# Mutations at the interface of a minibinder and PhoP

The target surface examined here combines a short loop, a helix bearing exposed methionines and charged side chains, and a neighbouring strand. It belongs to PhoP, the bacterial alkaline phosphatase synthesis transcriptional regulatory protein. The binder was a helical design of 70 residues.

Target sequence: MSMNDWKILLVDDEEEFVSTLAERLSLRGIECRVAKDGEAGLAMIDQDQPDVVVLDMFMPGLKGNEVLRRIKERHPRVQVILLTGQGATKDAMEGMRLGAVDYMIKPLSIDELTAKIGEAVKAARK

Starting binder: SSEEEEEELIEEFLEILSGFSPEKRKKFAKRMLEDMKKEIEEGEVDEETREEYYSIYFALAAIYIASLKN

Here is the predicted structure of the unmutated complex.
């Protein structure tokens, strides 16, 4: 299955981080859409359901675990990979309980993220 | 107090583990414990605080190991 038909959404409010992440994923053949906050992300998911959402846990406004809960409730086949920070493993545990497929602690290994996205796409398409 | 914080963390971990399937416990709880240990080791805390965090970590690890027997 070709990586260029994967539907990936990045939800993160840190512009420099998310643009760098999108660029590095693009170099690996993974094209992403970007949402700047949880509300924008949910709206984009409702309009065009992705395979995988890479979701930042710590955004202003709607909390990451609330975004996750709404994604899994309304779009149960969408797979969510959580991005979290140092000292936030407890919050990642809760996200996994809520149905995230995996989590990663920033700073990210791009090779590891790419591999997790691929596994998550397979799970989303079963 | 630090005793109350310790009890809260243990209770939250028990609650999180109770929400995991046995497969999810094996796959993720060990990694999460390893991540917690790293946070303790790399944190900017004094030695007394680090010792308290290790005590919590080992209690959670014991709970995790017990959960593997089910």
């Amino acid at each position: 299955m070709s990586m260029n038909d994967w539907k990936i959404l990045l939800v993160d409010d840190e512009e420099e981080f998310v643009s760098t992440l999108a660029e590095r994923l693009s170099l690996r053949g993974i094209e992403c859409r970007v949402a700047k906050d949880g509300e924008a992300g949910l709206a984009m998911i409702d309009q065009d359901q992705p395979d995988v959402v890479v979701l930042d846990m710590f955004m202003p406004g709607l909390k990451g675990n609330e975004v996750l809960r709404r994604i899994k409730e309304r779009h149960p086949r969408v797979q969510v990979i959580l991005l979290t920070g140092q000292g936030a493993t407890k919050d990642a545990m809760e996200g996994m309980r809520l149905g995230a497929v995996d989590y990663m602690i920033k700073p990210l290994s791009i090779d590891e993220l790419t591999a997790k996205i691929g596994e998550a796409v397979k799970a989303a398409r079963k | 107090s630090s005793e109350e914080e310790e009890e809260e963390l243990i209770e939250e971990f028990l609650e999180i583990l109770s929400g995991f399937s046995p497969e999810k416990r094996k796959k993720f709880a060990k990694r999460m414990l390893e991540d917690m240990k790293k946070e303790i080791e790399e944190g900017e805390v004094d030695e007394e605080t680090r010792e308290e965090y290790y005590s919590i970590y080992f209690a959670l690890a014991a709970i995790y190991i017990a959960s593997l027997k089910n």

All structures and binding outcomes came from prediction, and none was measured. Each trial mutated the best binder up to that point, called the reference, and was compared with it. The starting binder, which could not be placed reliably on the target, was the first reference.

## Binder helices 1 and 2 and the loop between them

In trial 1, upon F20M in the loop and D35H in helix 2, the complex was predicted to form about as readily as before. The model did place this variant: H35 hydrogen-bonded to target Y103 and lay against both it and I105, while M20 only grazed target M96. These contacts brought no clear advantage, and the reference was unchanged.

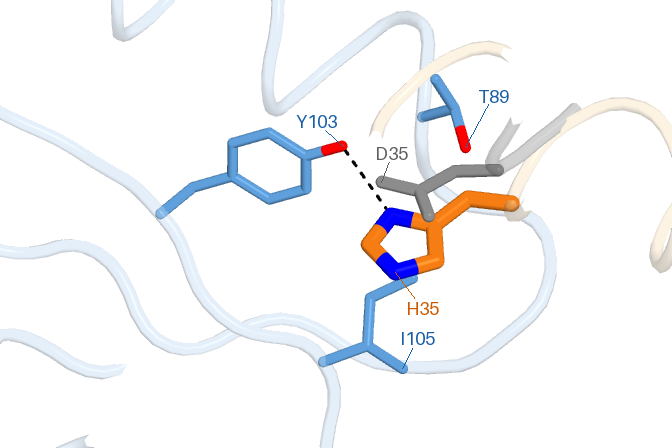
D35H near target T89, Y103 and I105, with the old side chain in gray, the new one in orange and target residues in blue. Only one of the repeated predictions is pictured each time, with dashes for its possible hydrogen bonds; the text goes by what most predictions agree on, which may be fewer bonds.

Trial 2 introduced E39Y and E42T in helix 2, which left predicted binding about the same. Two acidic side chains gave way to neutral hydroxyl-bearing ones, but the binder's position remained uncertain. Neither mutation was kept.

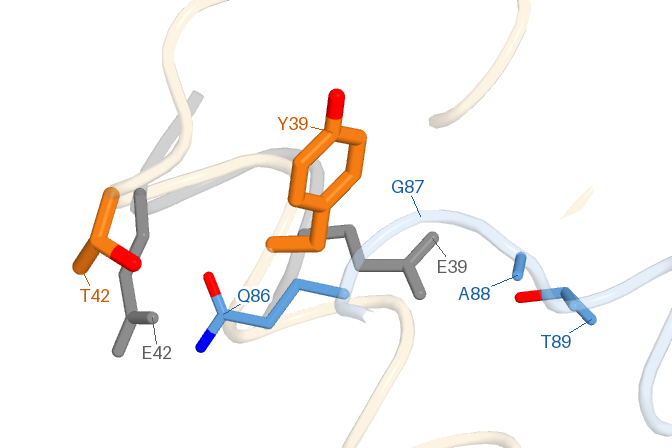
E39Y and E42T with target Q86, G87, A88 and T89.

In trial 3, E12D in helix 1 and F28W in helix 2 lowered the computed affinity. One shortened an acid and the other enlarged an aromatic ring. With no reliable model of either complex, contacts could not explain the decline, and the pair was dropped.

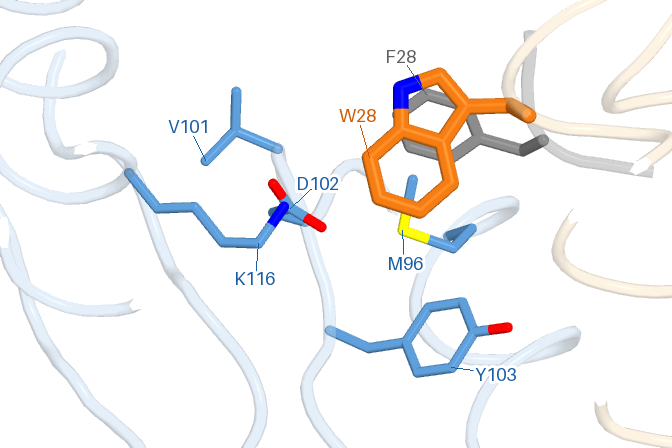
F28W with target M96, V101, D102, Y103 and K116.

Once K24E and R31L were made in helix 2 in trial 4, the binder was expected to grip the target more loosely than the reference did. Both removed positive charge from an already acidic binder, but no dependable pose was available to show whether that mattered. Both were discarded.

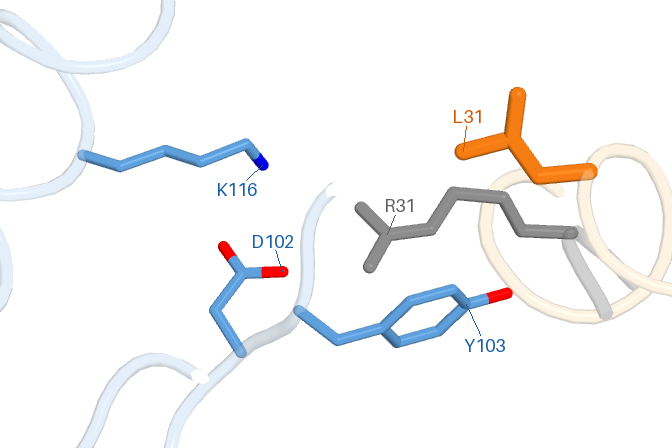
R31L with target D102, Y103 and K116.

## Binder helix 2 and its neighbours along the target's loop and strand

In trial 5, upon M36F and E39D in helix 2, the modelled complex formed more readily. The binder now had a well-defined position. F36 rested against target T89, K90 and M93, while D39 hydrogen-bonded to the backbone of target G87, A88 and T89 and to the T89 side chain. A short carboxylate is well suited to accepting hydrogen bonds from a loop's exposed amides, and the ring probably supplied nonpolar packing beside it. Their contributions were not separated, and the pair entered the reference.

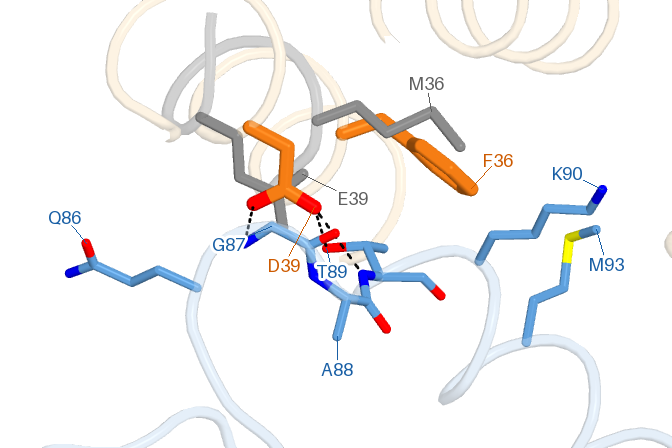
M36F and E39D with target Q86 through K90 and M93.

Trial 6 combined E15K in helix 1 with F20K in the following loop, and predicted binding fell. Binder E15 had brushed target R97, whereas K15 made no lasting contact; position 20 grazed target M96 either way. Binder D35 also lost its backbone hydrogen bond to target T89. Added positive charge near R97 may have been unfavorable, and the variant was set aside.

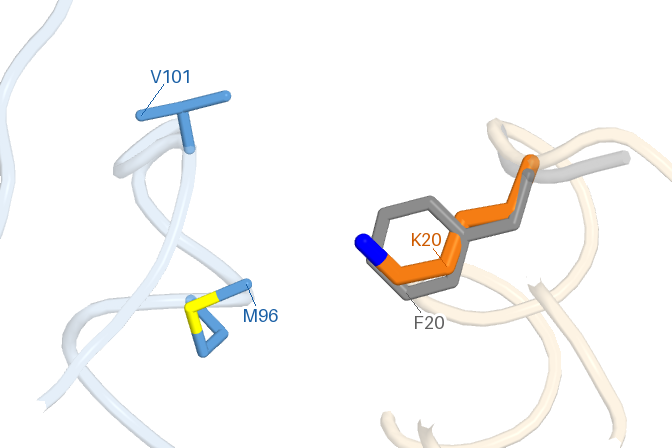
F20K with target M96 and V101.

In trial 7, R31Q and the reversion F36M, both in helix 2, left the computed affinity about unchanged. Binder R31 had formed a salt bridge with target D102, packed against Y103 and bonded to its backbone, although it lay near the like charge of K116. Q31 merely skimmed target Y103 and E112, and M36 retained only target T89.

Other contacts shifted in both directions, with binder M32 and Y53 newly engaging target T89. Such rearrangement may have offset the losses, so neither R31 nor F36 appeared indispensable here. The reference stayed as it was.

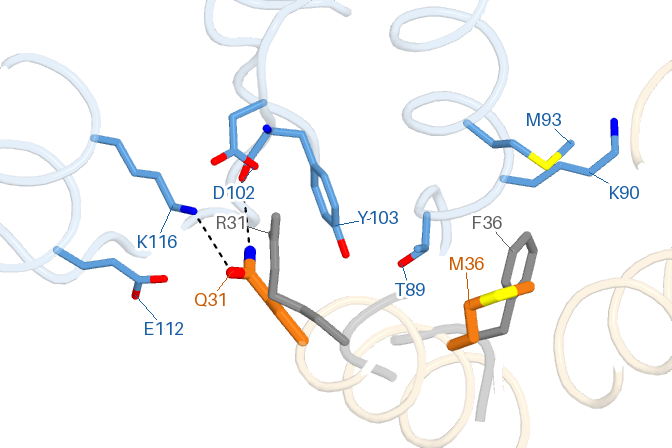
R31Q and F36M with target T89, K90, M93, D102, Y103, E112 and K116.

Once I16W in helix 1 and D35T in helix 2 were made in trial 8, the predicted grip was far looser. Binder I16 had lain against target M93, M96 and R97, while D35 had packed against target T89, Y103 and I105 and hydrogen-bonded to the first two. The variant could no longer be placed. Tryptophan may have been too bulky, or threonine a poor substitute for the carboxylate; neither was retained.

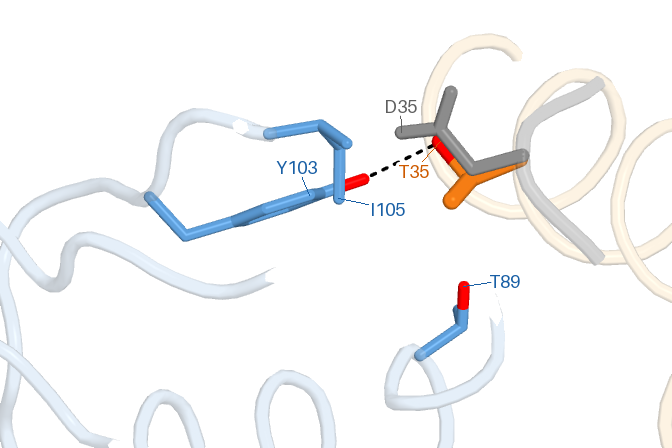
D35T with target T89, Y103 and I105.

In trial 9, upon R31V in helix 2 and V45H in the next loop, the complex was predicted to form far less readily. No reliable pose remained. Valine could not reproduce the arginine's bonds to target D102 and Y103, and histidine replaced a compact side chain that had rested on target G87. Either change could have been responsible, and both were dropped.

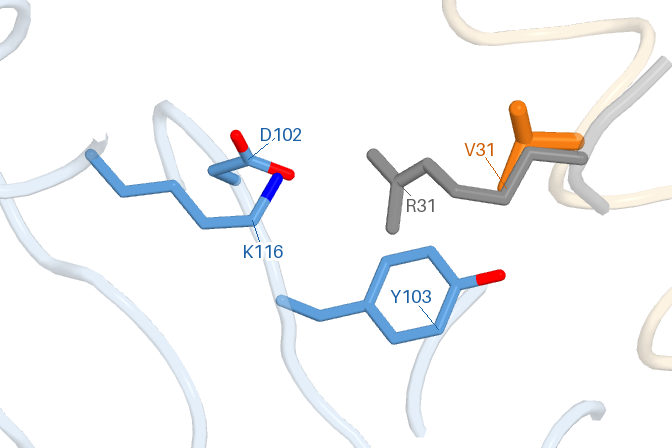
R31V with target D102, Y103 and K116.

Trial 10 paired K24Y with R31L in helix 2, sharply reducing predicted binding. Binder K24 had made no persistent contact, whereas R31 had engaged the target's strand, and the variant's position became uncertain. Given the earlier tolerance of glutamine, position 31 may need polarity more than charge, although it was never mutated alone. The pair was not kept.

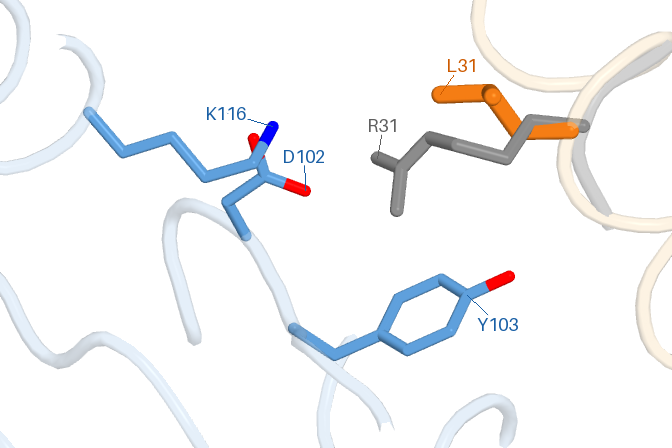
R31L, with the variant laid onto the reference's pose, beside target D102, Y103 and K116.

## The rim at target Q86

In trial 11, E44L alone, in the loop after helix 2, raised the computed affinity. The glutamate had found no stable partner, but the leucine packed against target Q86. Exchanging an unpaired charge for a nonpolar side chain probably extended the covered surface at this edge. L44 was carried forward.

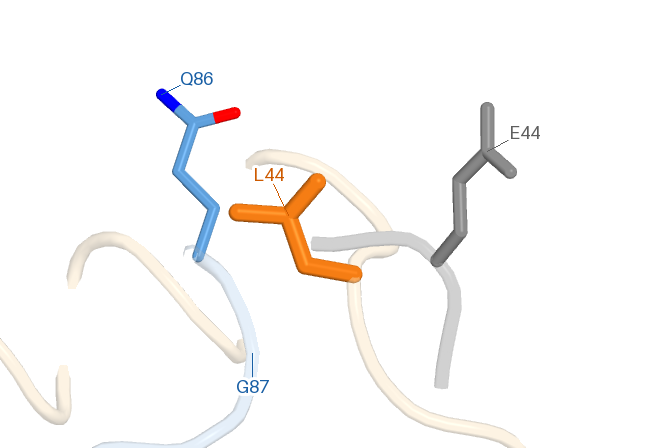
E44L with target Q86 and G87.

Once L33A and K38Y were made in helix 2 in trial 12, the binder was expected to hold the target more tightly. Position 33 made no sustained target contact before or after. Binder Y38, unlike the lysine, lay against target Q86, plausibly because a flat ring packs well along a glutamine.

Helix 1 contacts also changed: binder L9 gained target E94 and R97, and F13 gained M96, while I16 left M93 and M96. Binder D39 lost its bond to target A88. The gain could not be assigned to either mutation, and both joined the reference.

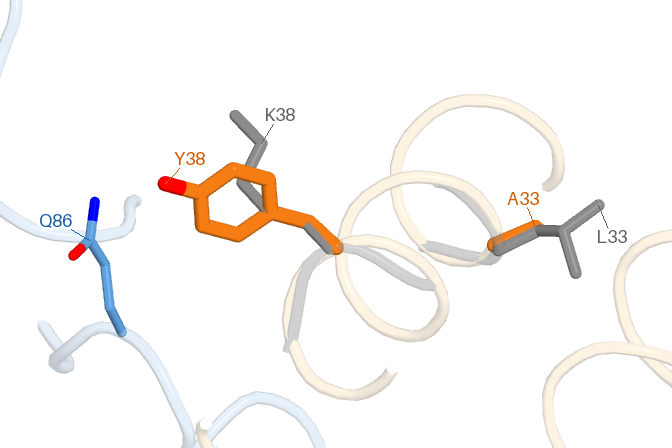
L33A and K38Y with target Q86.

## The target's helix from T89 to R97

In trial 13, upon M32S in helix 2, the modelled complex formed less readily. Binder M32 had spanned target M93 and Y103, but serine reached only Y103. Binder L9 also lost target K90, E94 and R97, and new packing by binder I16 and F28 did not make up the difference. A long nonpolar side chain seemed necessary to fill the space between the target's helix and strand, so M32 stayed.

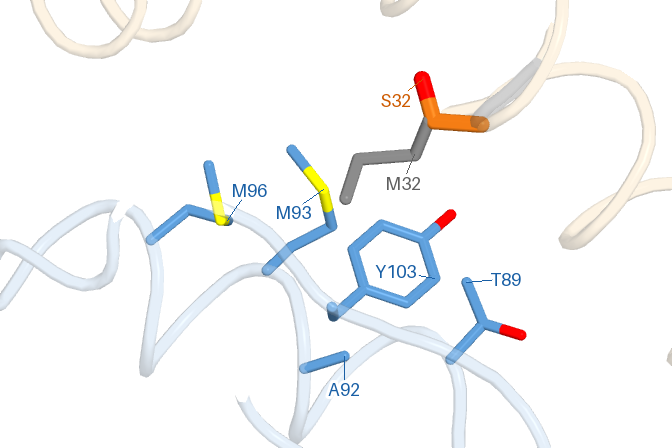
M32S with target T89, A92, M93, M96 and Y103.

Trial 14 made the single mutation Y53L in helix 3, which greatly reduced predicted binding. Leucine still packed against target K90 but could not make the tyrosine's hydrogen bond to that residue's backbone. Binder L9 lost target K90 and E94, and D35 lost packing on T89, although D39 gained contacts nearby. The tyrosine's reach and hydroxyl probably helped seat the binder, and it was retained.

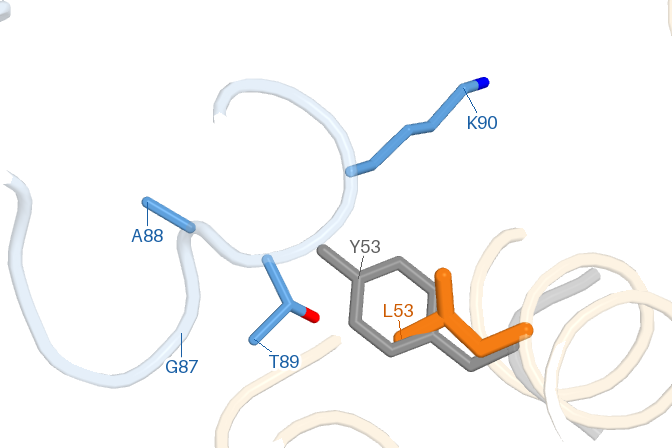
Y53L with target G87, A88, T89 and K90.

In trial 15, D35V in helix 2 and Y53R in helix 3 made the computed affinity far lower. The variant had no dependable pose. Valine could not hydrogen-bond to target Y103 as aspartate had, and arginine put a positive charge where tyrosine had lain against target K90. Both were plausible causes, and neither mutation was carried forward.

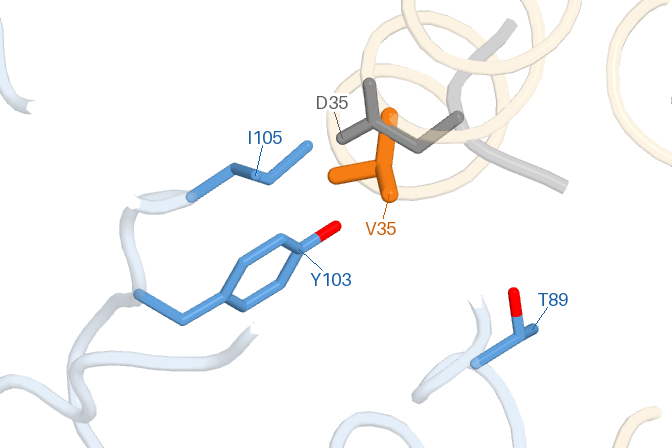
D35V with target T89, Y103 and I105.

Once F36N in helix 2 and E52D in helix 3 were made in trial 16, the expected grip was much weaker. Binder N36 hydrogen-bonded to target T89 but gave up the ring's packing on T89, K90 and M93. Binder D52 kept the salt bridge to target K90 without the glutamate's packing, and binder L9 and F13 lost contacts along the target's helix. The polar bonds apparently could not make up for the lost packing, and the pair was discarded.

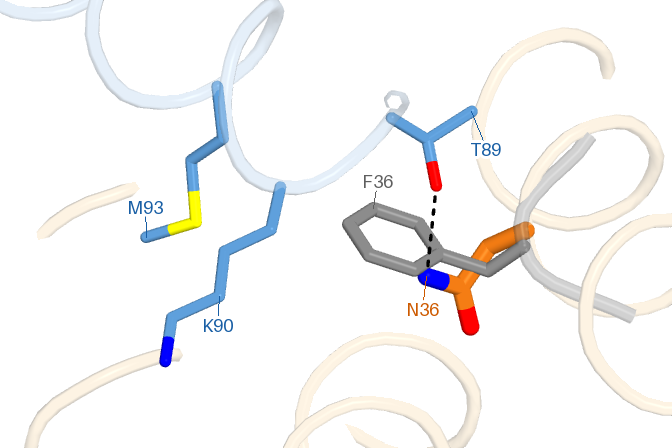
F36N with target T89, K90 and M93.

In trial 17, upon E8K and E12D in helix 1, the complex was predicted to form more readily. Binder D12 preserved the glutamate's packing and salt bridge with target R97. Binder K8 only brushed R97, where E8 had made no regular contact, and binder L60 newly reached target M93. These small differences did not clearly explain the gain. Both mutations were kept, including E12D, which had fared worse alongside F28W in the starting binder.

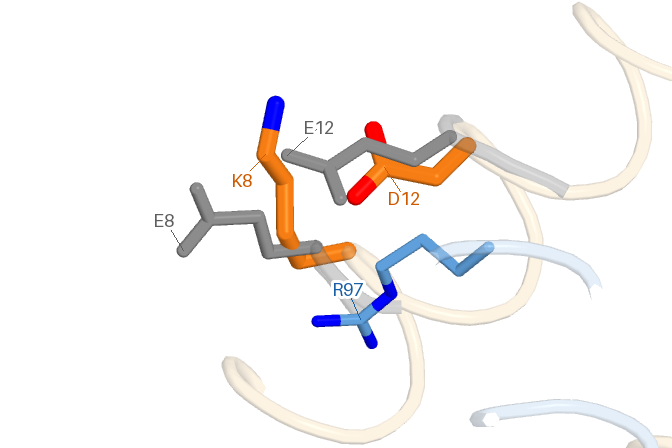
E8K and E12D with target R97.

## What the predictions favor on this surface

The best design came from trial 17 and carried E8K, E12D, L33A, M36F, K38Y, E39D and E44L. Its predicted binding was far better than the start's, and its interface was confidently modelled.

Final binder: SSEEEEEKLIEDFLEILSGFSPEKRKKFAKRMAEDFKYDIEEGLVDEETREEYYSIYFALAAIYIASLKN

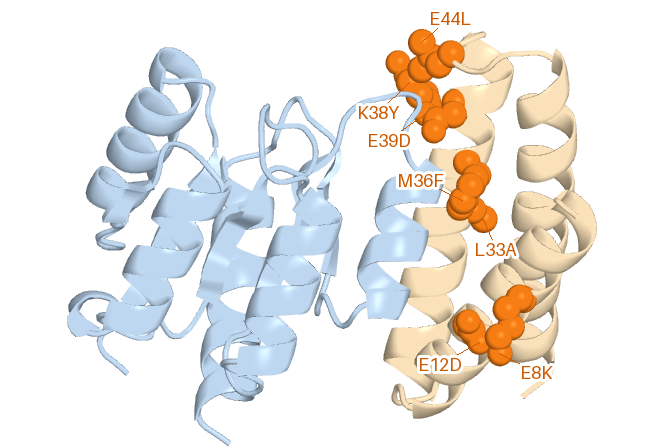
The whole final complex, with the target in pale blue, the binder in pale orange and side chains that differ from the start as orange spheres.

The predictions favored a nonpolar centre over target M93 and M96, supplied by binder L9, F13, F28, M32, F36, I56 and L60. Position 32 needed a long hydrophobic side chain, and position 36 appeared to accept phenylalanine or methionine.

Around that centre, they favored hydrogen bonds to the target's backbone, from binder D39 to G87–T89 and from binder Y53 to G87 and K90. Binder D35 and R31 provided polar contacts to the strand at target D102 and Y103, while acids at binder positions 12 and 52 paired with target R97 and K90. At the rim, binder L44 and Y38 covered target Q86.

The clearest changes to avoid were shrinking M32 to serine and replacing Y53 with leucine. On the weaker evidence of paired mutations, the predictions also disfavored aliphatic residues at binder position 31, threonine or valine at 35, and a small polar residue at 36.